# Fitting a nanobody to a PemK/MazF family toxin

How does a binder cover greasy rings and satisfy polar groups on the same surface? That is the problem posed by this site on a PemK/MazF family toxin, from a type II toxin-antitoxin system of Pseudomonadaceae. It combines a loop rich in proline and aromatic residues, strands bearing amides and charges, and a small helical patch.

Target sequence: MPLPFYPPPGQIVVCDFEGMKAPEIVKRRPAIVISPKLRGRKGLCTVVPISTTEPHREMEHHFRLRIEPALPNPYGAQDVWVKCDMVYTVCFERLNLPWGKDGSGKRQFVNQHVSADDLQAIQRCMLAALGFGELARYL

Starting nanobody: QVQLQESGGGLVQAGGSLRLSCAVSGITSNDYPVYWYRQAPGKQRELVAIIDDDGDALYADSAKGRFTISRDNTKNTVYLQMDNLKPEDTAVYYCNALYDLTNYWGQGTQVTVSS

Co-folded model of the target and the binder:
Amino acid sequence: MPLPFYPPPGQIVVCDFEGMKAPEIVKRRPAIVISPKLRGRKGLCTVVPISTTEPHREMEHHFRLRIEPALPNPYGAQDVWVKCDMVYTVCFERLNLPWGKDGSGKRQFVNQHVSADDLQAIQRCMLAALGFGELARYL
Amino acid sequence: QVQLQESGGGLVQAGGSLRLSCAVSGITSNDYPVYWYRQAPGKQRELVAIIDDDGDALYADSAKGRFTISRDNTKNTVYLQMDNLKPEDTAVYYCNALYDLTNYWGQGTQVTVSS
């Protein structure tokens, strides 16, 4: 089922990248919404994915992020890397909020956002990764 | 400056209904999502419902089919209609708004459902 509401910028979501082709992301991963709602566009938003795999070498297109509090399993790693070069516009059908089960087996959705400072840093990292590094200095 | 004020809580018998209100002041636009949370004694705060600026909503499994979130942008107020209340719905209910990347919280309203 599609995500029933527009996630605001900075929202942490779980995105299902099934059907894409390696070396694109091809599995379910947490992601961060980076775009505002655009008038006249329905059912789409733009995200950057989160990886728990430490890069072999330091890369300027990755942003190190600490997620506090931890997301529910299997996404519980708190020190993660945002792949700011992997900019995806996806339909809401690929998106859900992270969730865990309570003691009675009911789903409890996690409504979590990155900080304003982290969102801005991610956006700067994305601009640099897309070749707009000069513009990243202005916001 | 930005303030959220919940109201409409109280004591109600199982099977009854309550309507909670969240009045938002200090914001002149309506372009922000609003959330209802609840926290029962000894438990973690849990999400109950979300409403975006267009009125599209998400519900927790515990609320789906019994609770309805809505908003009146002319009054800058968000509502949580709670029907068929159960003792396990007893909690302090909080509204939360995410505006300009900042979370604003109300002080909460107590809902007590007797058996």
């Amino acid at each position: 089922m599609p995500l029933p509401f527009y996630p605001p910028p900075g929202q942490i979501v779980v995105c299902d990248f099934e059907g894409m082709k390696a070396p694109e992301i091809v599995k379910r991963r947490p992601a961060i919404v980076i775009s505002p709602k655009l008038r006249g566009r329905k059912g789409l938003c733009t995200v950057v994915p989160i990886s728990t795999t430490e890069p072999h070498r330091e890369m300027e297109h990755h942003f190190r992020l600490r997620i506090e509090p931890a997301l529910p399993n299997p996404y519980g790693a708190q020190d993660v890397w945002v792949k700011c070069d992997m900019v995806y516009t996806v339909c809401f059908e690929r998106l859900n909020l992270p969730w865990g089960k309570d003691g009675s087996g009911k789903r409890q959705f996690v409504n979590q956002h990155v900080s304003a400072d982290d969102l801005q840093a991610i956006q700067r990292c994305m601009l640099a990764a897309l070749g707009f590094g000069e513009l990243a200095r202005y916001l | 400056q930005v303030q959220l004020q919940e109201s409409g809580g109280g004591l109600v018998q199982a099977g009854g209904s309550l309507r909670l209100s969240c009045a938002v002041s200090g914001i002149t636009s309506n372009d922000y999502p609003v959330y209802w949370y609840r926290q029962a004694p000894g438990k973690q705060r849990e999400l109950v419902a979300i409403i975006d600026d267009d009125g599209d909503a998400l519900y927790a499994d515990s609320a789906k089919g019994r609770f309805t979130i809505s908003r009146d942008n002319t009054k800058n107020t968000v509502y949580l209609q709670m029907d068929n209340l159960k003792p396990e719905d007893t909690a302090v209910y909080y509204c939360n708004a995410l505006y300009d990347l900042t979370n604003y919280w109300g002080q909460g309203t107590q809902v007590t459902v007797s058996s």

All structures and outcomes here come from computer models, and none has been checked by experiment. Residues are numbered sequentially along each chain, not by an antibody scheme. Every change is made in the nanobody, and each trial is compared with the template, meaning the best design so far.

## Trial 1

Would ordering D53G+L98E give me a better binder than I have now?

Prediction: No, a far worse binder. In the template, D53 in CDR2 forms a salt bridge with toxin K37, while L98 in CDR3 rests against toxin P8 and H113. Glycine removes a charge partner, and glutamate brings a carboxylate to a nonpolar proline ring. Either could be costly, but the variant has no reliable modelled position from which to judge.

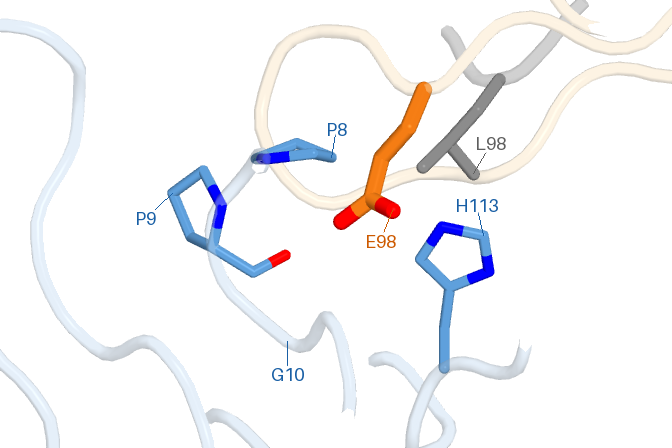
L98E is shown near toxin P8, P9 and H113, with the old side chain gray, the new one orange and the target's residues blue. Dashes in these pictures mark polar contacts in a single prediction; the text follows the consensus of the predictions, so the two can differ.

## Trial 2

Does A57Q+L101T compromise recognition of the target?

Prediction: No, recognition is essentially unaffected. CDR2 position 57 only grazes toxin P4, as alanine or as glutamine. In CDR3, L101 lies against A116 and L119 on the toxin's helical patch, which the shorter threonine hardly reaches. That packing may therefore contribute little. The template stays as it is.

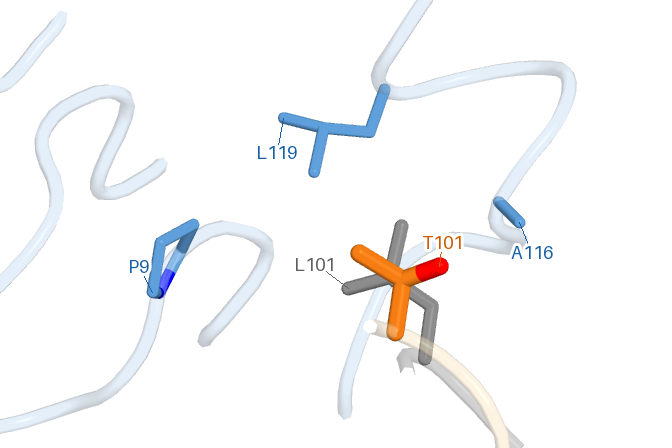
L101T is shown beside toxin P9, A116 and L119.

## Trial 3

What's the effect of I50L+L101F on binding to the target?

Prediction: Negative, and strongly so. I50 in CDR2 sits against toxin F5, and leucine keeps its volume but moves the branch point. Phenylalanine at 101 presents a larger, rigid ring to toxin A116 and L119. Both remain hydrophobic, so shape is a plausible problem, though no convincing complex emerges to show where.

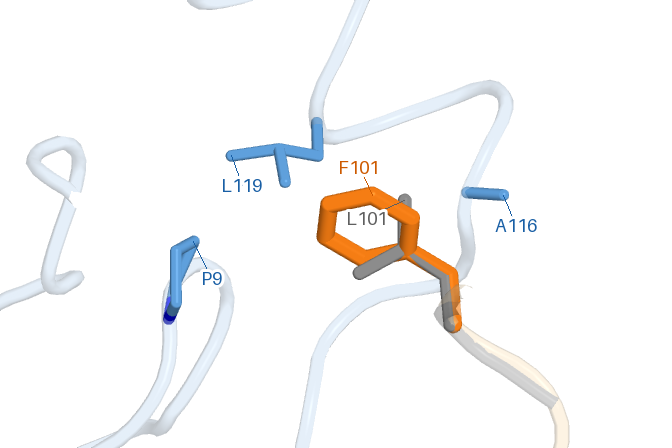
L101F is shown near toxin P9, A116 and L119, with the variant laid onto the earlier design's pose.

## Trial 4

Would ordering Y35F+L101I give me a better binder than I have now?

Prediction: No, a much weaker one. Y35 in CDR1 meets toxin N111, and phenylalanine strips away its hydroxyl in that polar setting. Isoleucine reshapes the side chain facing toxin A116 and L119. Both changes look conservative, yet the variant cannot be placed with confidence, and the template's contacts offer no clear explanation.

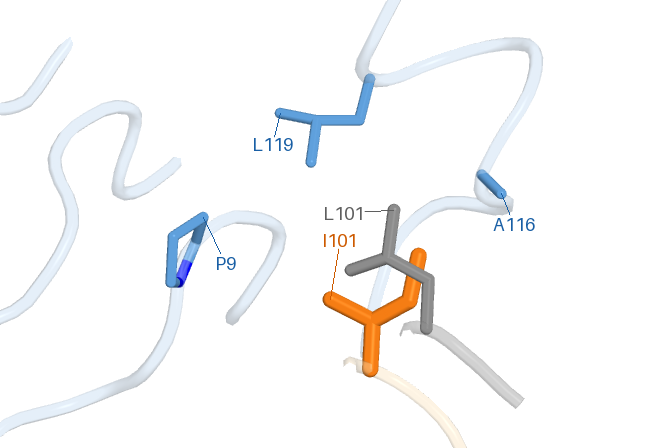
L101I is shown alongside toxin P9, A116 and L119.

## Trial 5

Does D54V+L58Y compromise recognition of the target?

Prediction: Yes, recognition is severely compromised. In CDR2, D54 pairs with toxin K37, and L58 nestles among toxin P4, F5 and F109. Valine cannot form the salt bridge, and tyrosine may be too bulky for the nonpolar cluster. With the docking left uncertain, these possibilities cannot be separated.

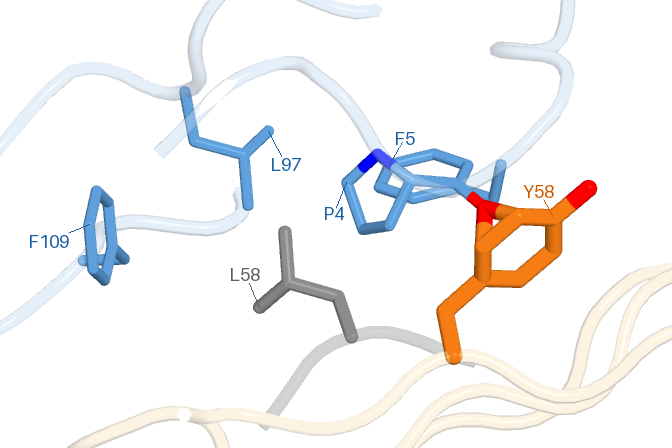
L58Y is shown among toxin P4, F5, L97 and F109.

## Trial 6

What's the effect of L58I+L98F on binding to the target?

Prediction: Negative, by a wide margin. Isoleucine branches closer to the backbone than the leucine that fits toxin P4, F5 and F109. Phenylalanine enlarges the residue lying on toxin P8 and H113. No dependable binding arrangement results, suggesting that at least one position needs a particular shape as well as a greasy surface.

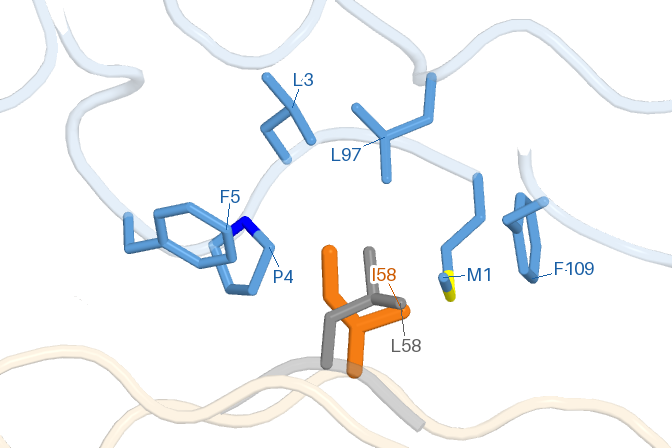
L58I is shown with nearby toxin residues including P4, F5, L97 and F109.

## Trial 7

Would ordering D52H+L58V give me a better binder than I have now?

Prediction: No, a far poorer binder. D52 in CDR2 touches toxin F5 and hydrogen-bonds to the backbone of toxin Y6. Histidine replaces its compact carboxylate with a ring, while valine shortens the reach of position 58. Both could loosen the hold around toxin F5, although the variant's own placement is too doubtful to confirm this.

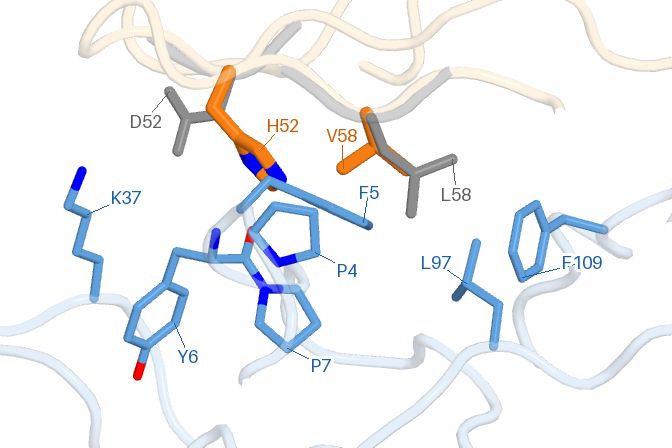
L58V and D52H are shown near toxin P4, F5, Y6 and F109, with the variant laid onto the earlier design's pose.

## Trial 8

Does D52W+D54E compromise recognition of the target?

Prediction: Yes, recognition suffers greatly. Tryptophan puts a large indole where aspartate meets the backbone of toxin Y6. Glutamate keeps the charge facing toxin K37 but extends it by a carbon. Crowding at 52 seems plausible, yet there is no trustworthy complex, and neither change is tested alone.

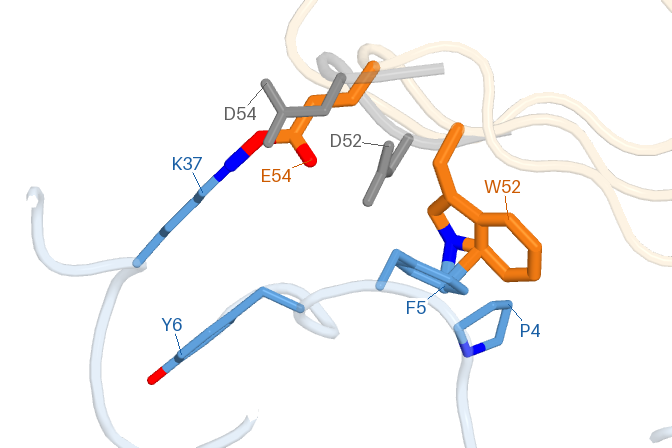
D52W and D54E are shown near toxin P4, F5, Y6 and K37.

## Trial 9

What's the effect of D56L+L101I on binding to the target?

Prediction: Negative. D56 in CDR2 merely brushes toxin P4 and F5, whereas leucine settles against F5. Isoleucine at 101 keeps contact with toxin A116 but loses L119, and the nanobody's D52 loses its hydrogen bond to toxin Y6. The added packing apparently fails to compensate. Because L101I still allows a defined complex here, Y35F becomes the likelier suspect in trial 4.

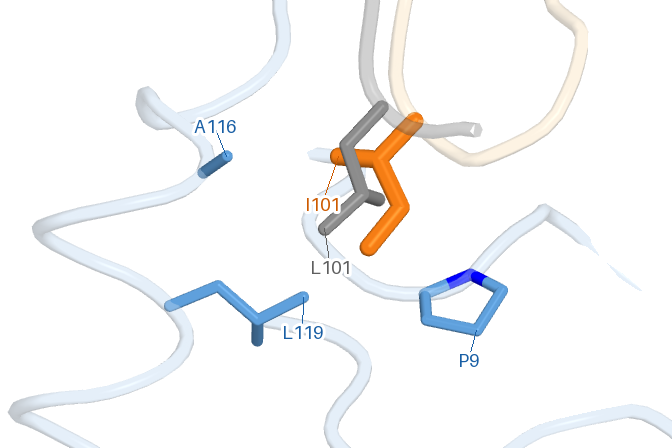
L101I is shown next to toxin P9, A116 and L119.

## Trial 10

Would ordering P33F+D53P give me a better binder than I have now?

Prediction: Yes, a better binder. P33 in CDR1 scarcely reaches toxin P8, but phenylalanine lies against both F5 and P8, a natural match of ring surfaces. The nanobody's L58 also picks up toxin L97. Proline at 53 gives up the salt bridge to toxin K37, and the hydrogen bond from D52 to toxin Y6 disappears.

The new packing may outweigh these losses, or proline may help by stiffening CDR2. Either way, the salt bridge from 53 is dispensable in this combination. Both changes enter the template.

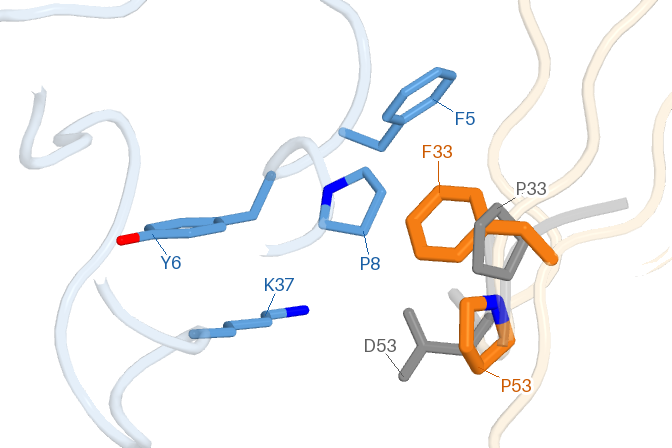
P33F and D53P are shown with toxin F5, Y6, P8 and K37.

## Trial 11

Does Y35R+I50L compromise recognition of the target?

Prediction: Yes, and badly. Arginine exchanges the flat ring beside toxin N111 for a flexible, charged chain, while leucine again alters the shape against toxin F5. The variant finds no credible position. I50L also appears in the steep decline of trial 3, which casts suspicion on it without isolating it.

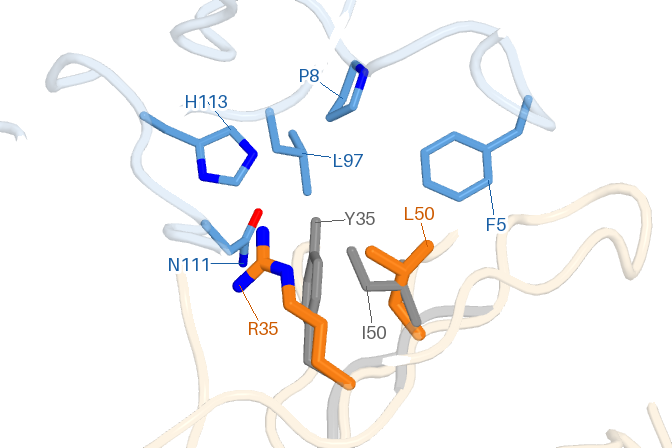
Y35R and I50L are shown near toxin F5, P8, N111 and H113, with the variant laid onto the earlier design's pose.

## Trial 12

What's the effect of Y59V+N103H on binding to the target?

Prediction: Positive. N103 in CDR3 has no lasting contact with the toxin, whereas histidine packs against toxin H113. The nanobody's Y35 now also touches H113 and hydrogen-bonds to it. In CDR2, valine at 59 gives up tyrosine's faint contact with toxin F109, and L58 leaves toxin L97.

Surrounding toxin H113 with rings and a hydrogen-bond partner probably helps, though an indirect benefit from Y59V remains possible. Both changes are carried forward.

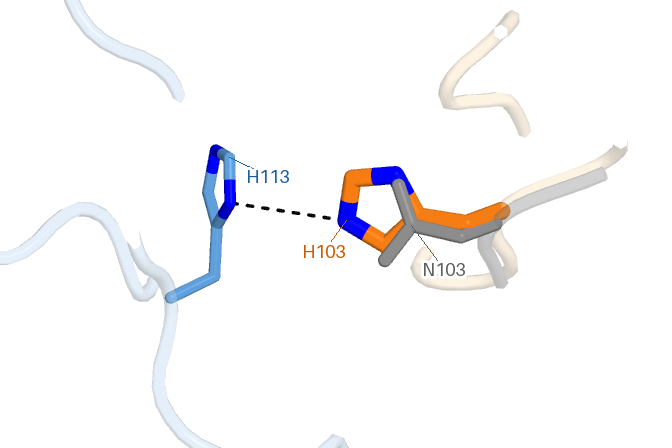
N103H is shown beside toxin H113.

## Trial 13

Would ordering F33Y+L58E give me a better binder than I have now?

Prediction: No, a much worse binder. Tyrosine at 33 keeps toxin P8 and gains a hydrogen bond to the Y6 backbone, but loses F5. Glutamate at 58 still touches toxin P4 and F5 but loses F109. The nanobody's Y35 and H103 both let go of toxin H113. Placing a charge in the nonpolar cluster is a likely cost, although F33Y may share responsibility.

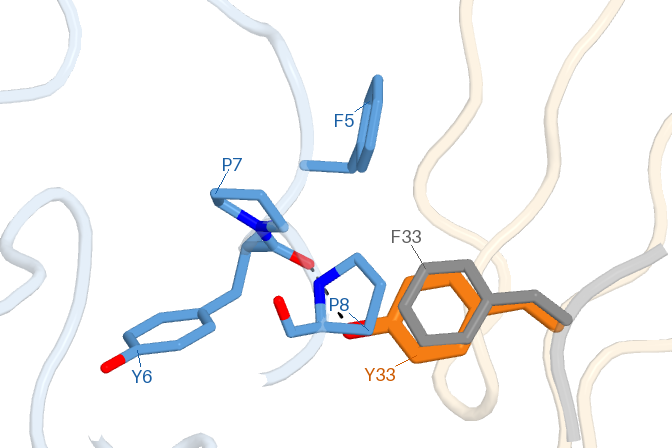
F33Y is shown with toxin F5, Y6, P7 and P8.

## Trial 14

Does Y35D+D56E compromise recognition of the target?

Prediction: Yes, recognition is compromised. Aspartate at 35 hydrogen-bonds to toxin N111 but gives up tyrosine's packing there and its hold on H113. Position 56, which lies against toxin F5 in the current template, keeps that contact as glutamate.

Elsewhere, the nanobody's Y37 loses its hydrogen bond to toxin N111, L98 leaves toxin P8, and H103 leaves toxin H113. L47 and I50 gain packing on toxin F109 and N111 respectively, while E46 approaches the like-charged toxin D102. This reshuffling suggests that the tyrosine helps seat its neighbours.

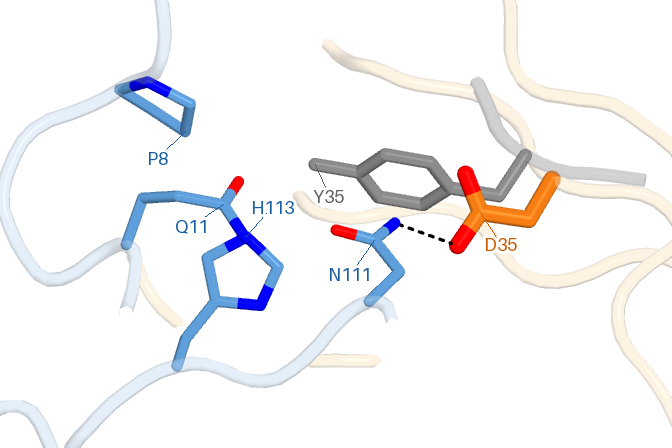
Y35D is shown near toxin P8, Q11, N111 and H113.

## Trial 15

What's the effect of D54H+D56Q on binding to the target?

Prediction: Negative. Histidine at 54 only skims toxin K37, where aspartate forms a salt bridge. Glutamine at 56 stays against toxin F5 and adds a hydrogen bond to the P4 backbone. With proline already at 53, this variant removes CDR2's remaining charge pairing with that lysine, which may cost more than the new bond returns.

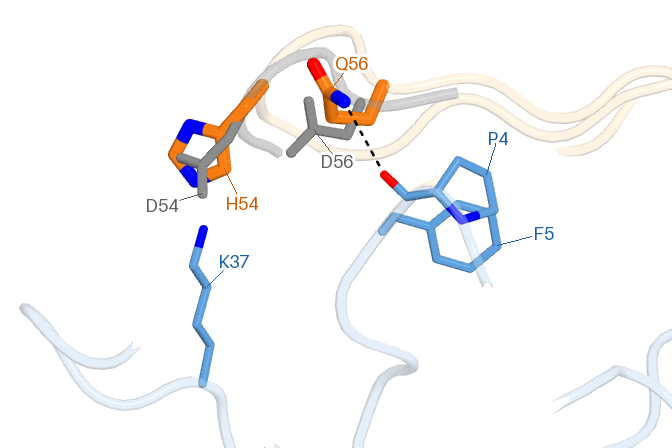
D56Q and D54H are shown near toxin P4, F5 and K37.

## Trial 16

Would ordering D56G+A57Y give me a better binder than I have now?

Prediction: Yes, a better one. Glycine at 56 gives up the packing against toxin F5, retaining only light contact with P4 and F5. Position 57 goes from grazing toxin P4 to forming a backbone-to-backbone hydrogen bond with it. Meanwhile, the nanobody's F33 loses toxin F5, and E46 sits close to toxin D102.

The new bond does not use the tyrosine ring, so glycine's flexibility may be what lets the backbones meet, though the two changes are not separated. Both join the template.

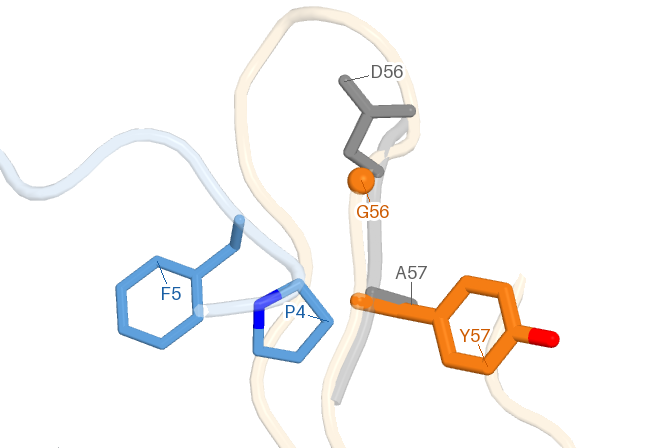
D56G and A57Y are shown beside toxin P4 and F5.

## The resulting design

The best design overall carries P33F+D53P+D56G+A57Y+Y59V+N103H. It is predicted to bind far better than the starting nanobody, with a confidently modelled interface.

Final nanobody: QVQLQESGGGLVQAGGSLRLSCAVSGITSNDYFVYWYRQAPGKQRELVAIIDPDGGYLVADSAKGRFTISRDNTKNTVYLQMDNLKPEDTAVYYCNALYDLTHYWGQGTQVTVSS

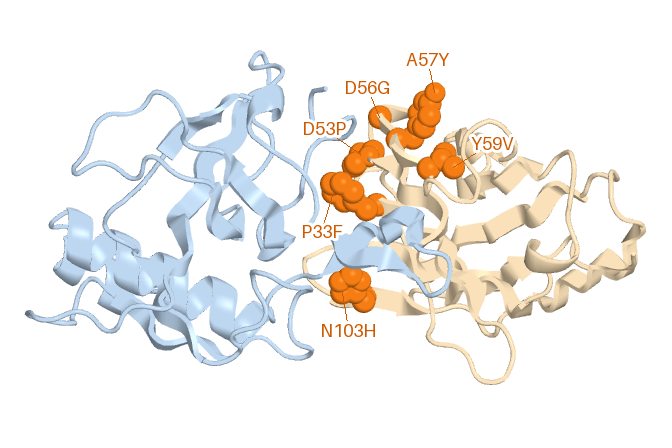
The whole final complex is shown with the target pale blue, the binder pale orange and the side chains that differ from the start as orange spheres.

## What does this target want from a binder?

Because the changes come in pairs, each preference is an inference. Along the toxin's N-terminal loop, the predictions favor well-fitted nonpolar side chains: I50 against toxin F5, L58 among toxin P4, F5 and F109, and F33 and L98 on toxin P8, with F33 also reaching Y6. They also favor bonds to this loop's backbone, from the compact D52 and from the main chain at 57, next to a glycine.

Around toxin N111 and H113, the predictions favor rings that can hydrogen-bond. Y35 touches both residues, H103 packs against H113, and the framework's Y37 and L47 engage N111. The salt bridges from D54 to toxin K37 and from D61 to toxin R107 remain, although D61 is never varied. L101 covers the helical patch, where threonine also appears tolerated.

The predictions argue against reshaping or charging position 58, replacing Y35 or I50, enlarging D52, and removing the charge at 54. They also warn against judging a change by one added contact: the favored designs extend the interface while preserving the packing at position 58 and the hold on toxin N111.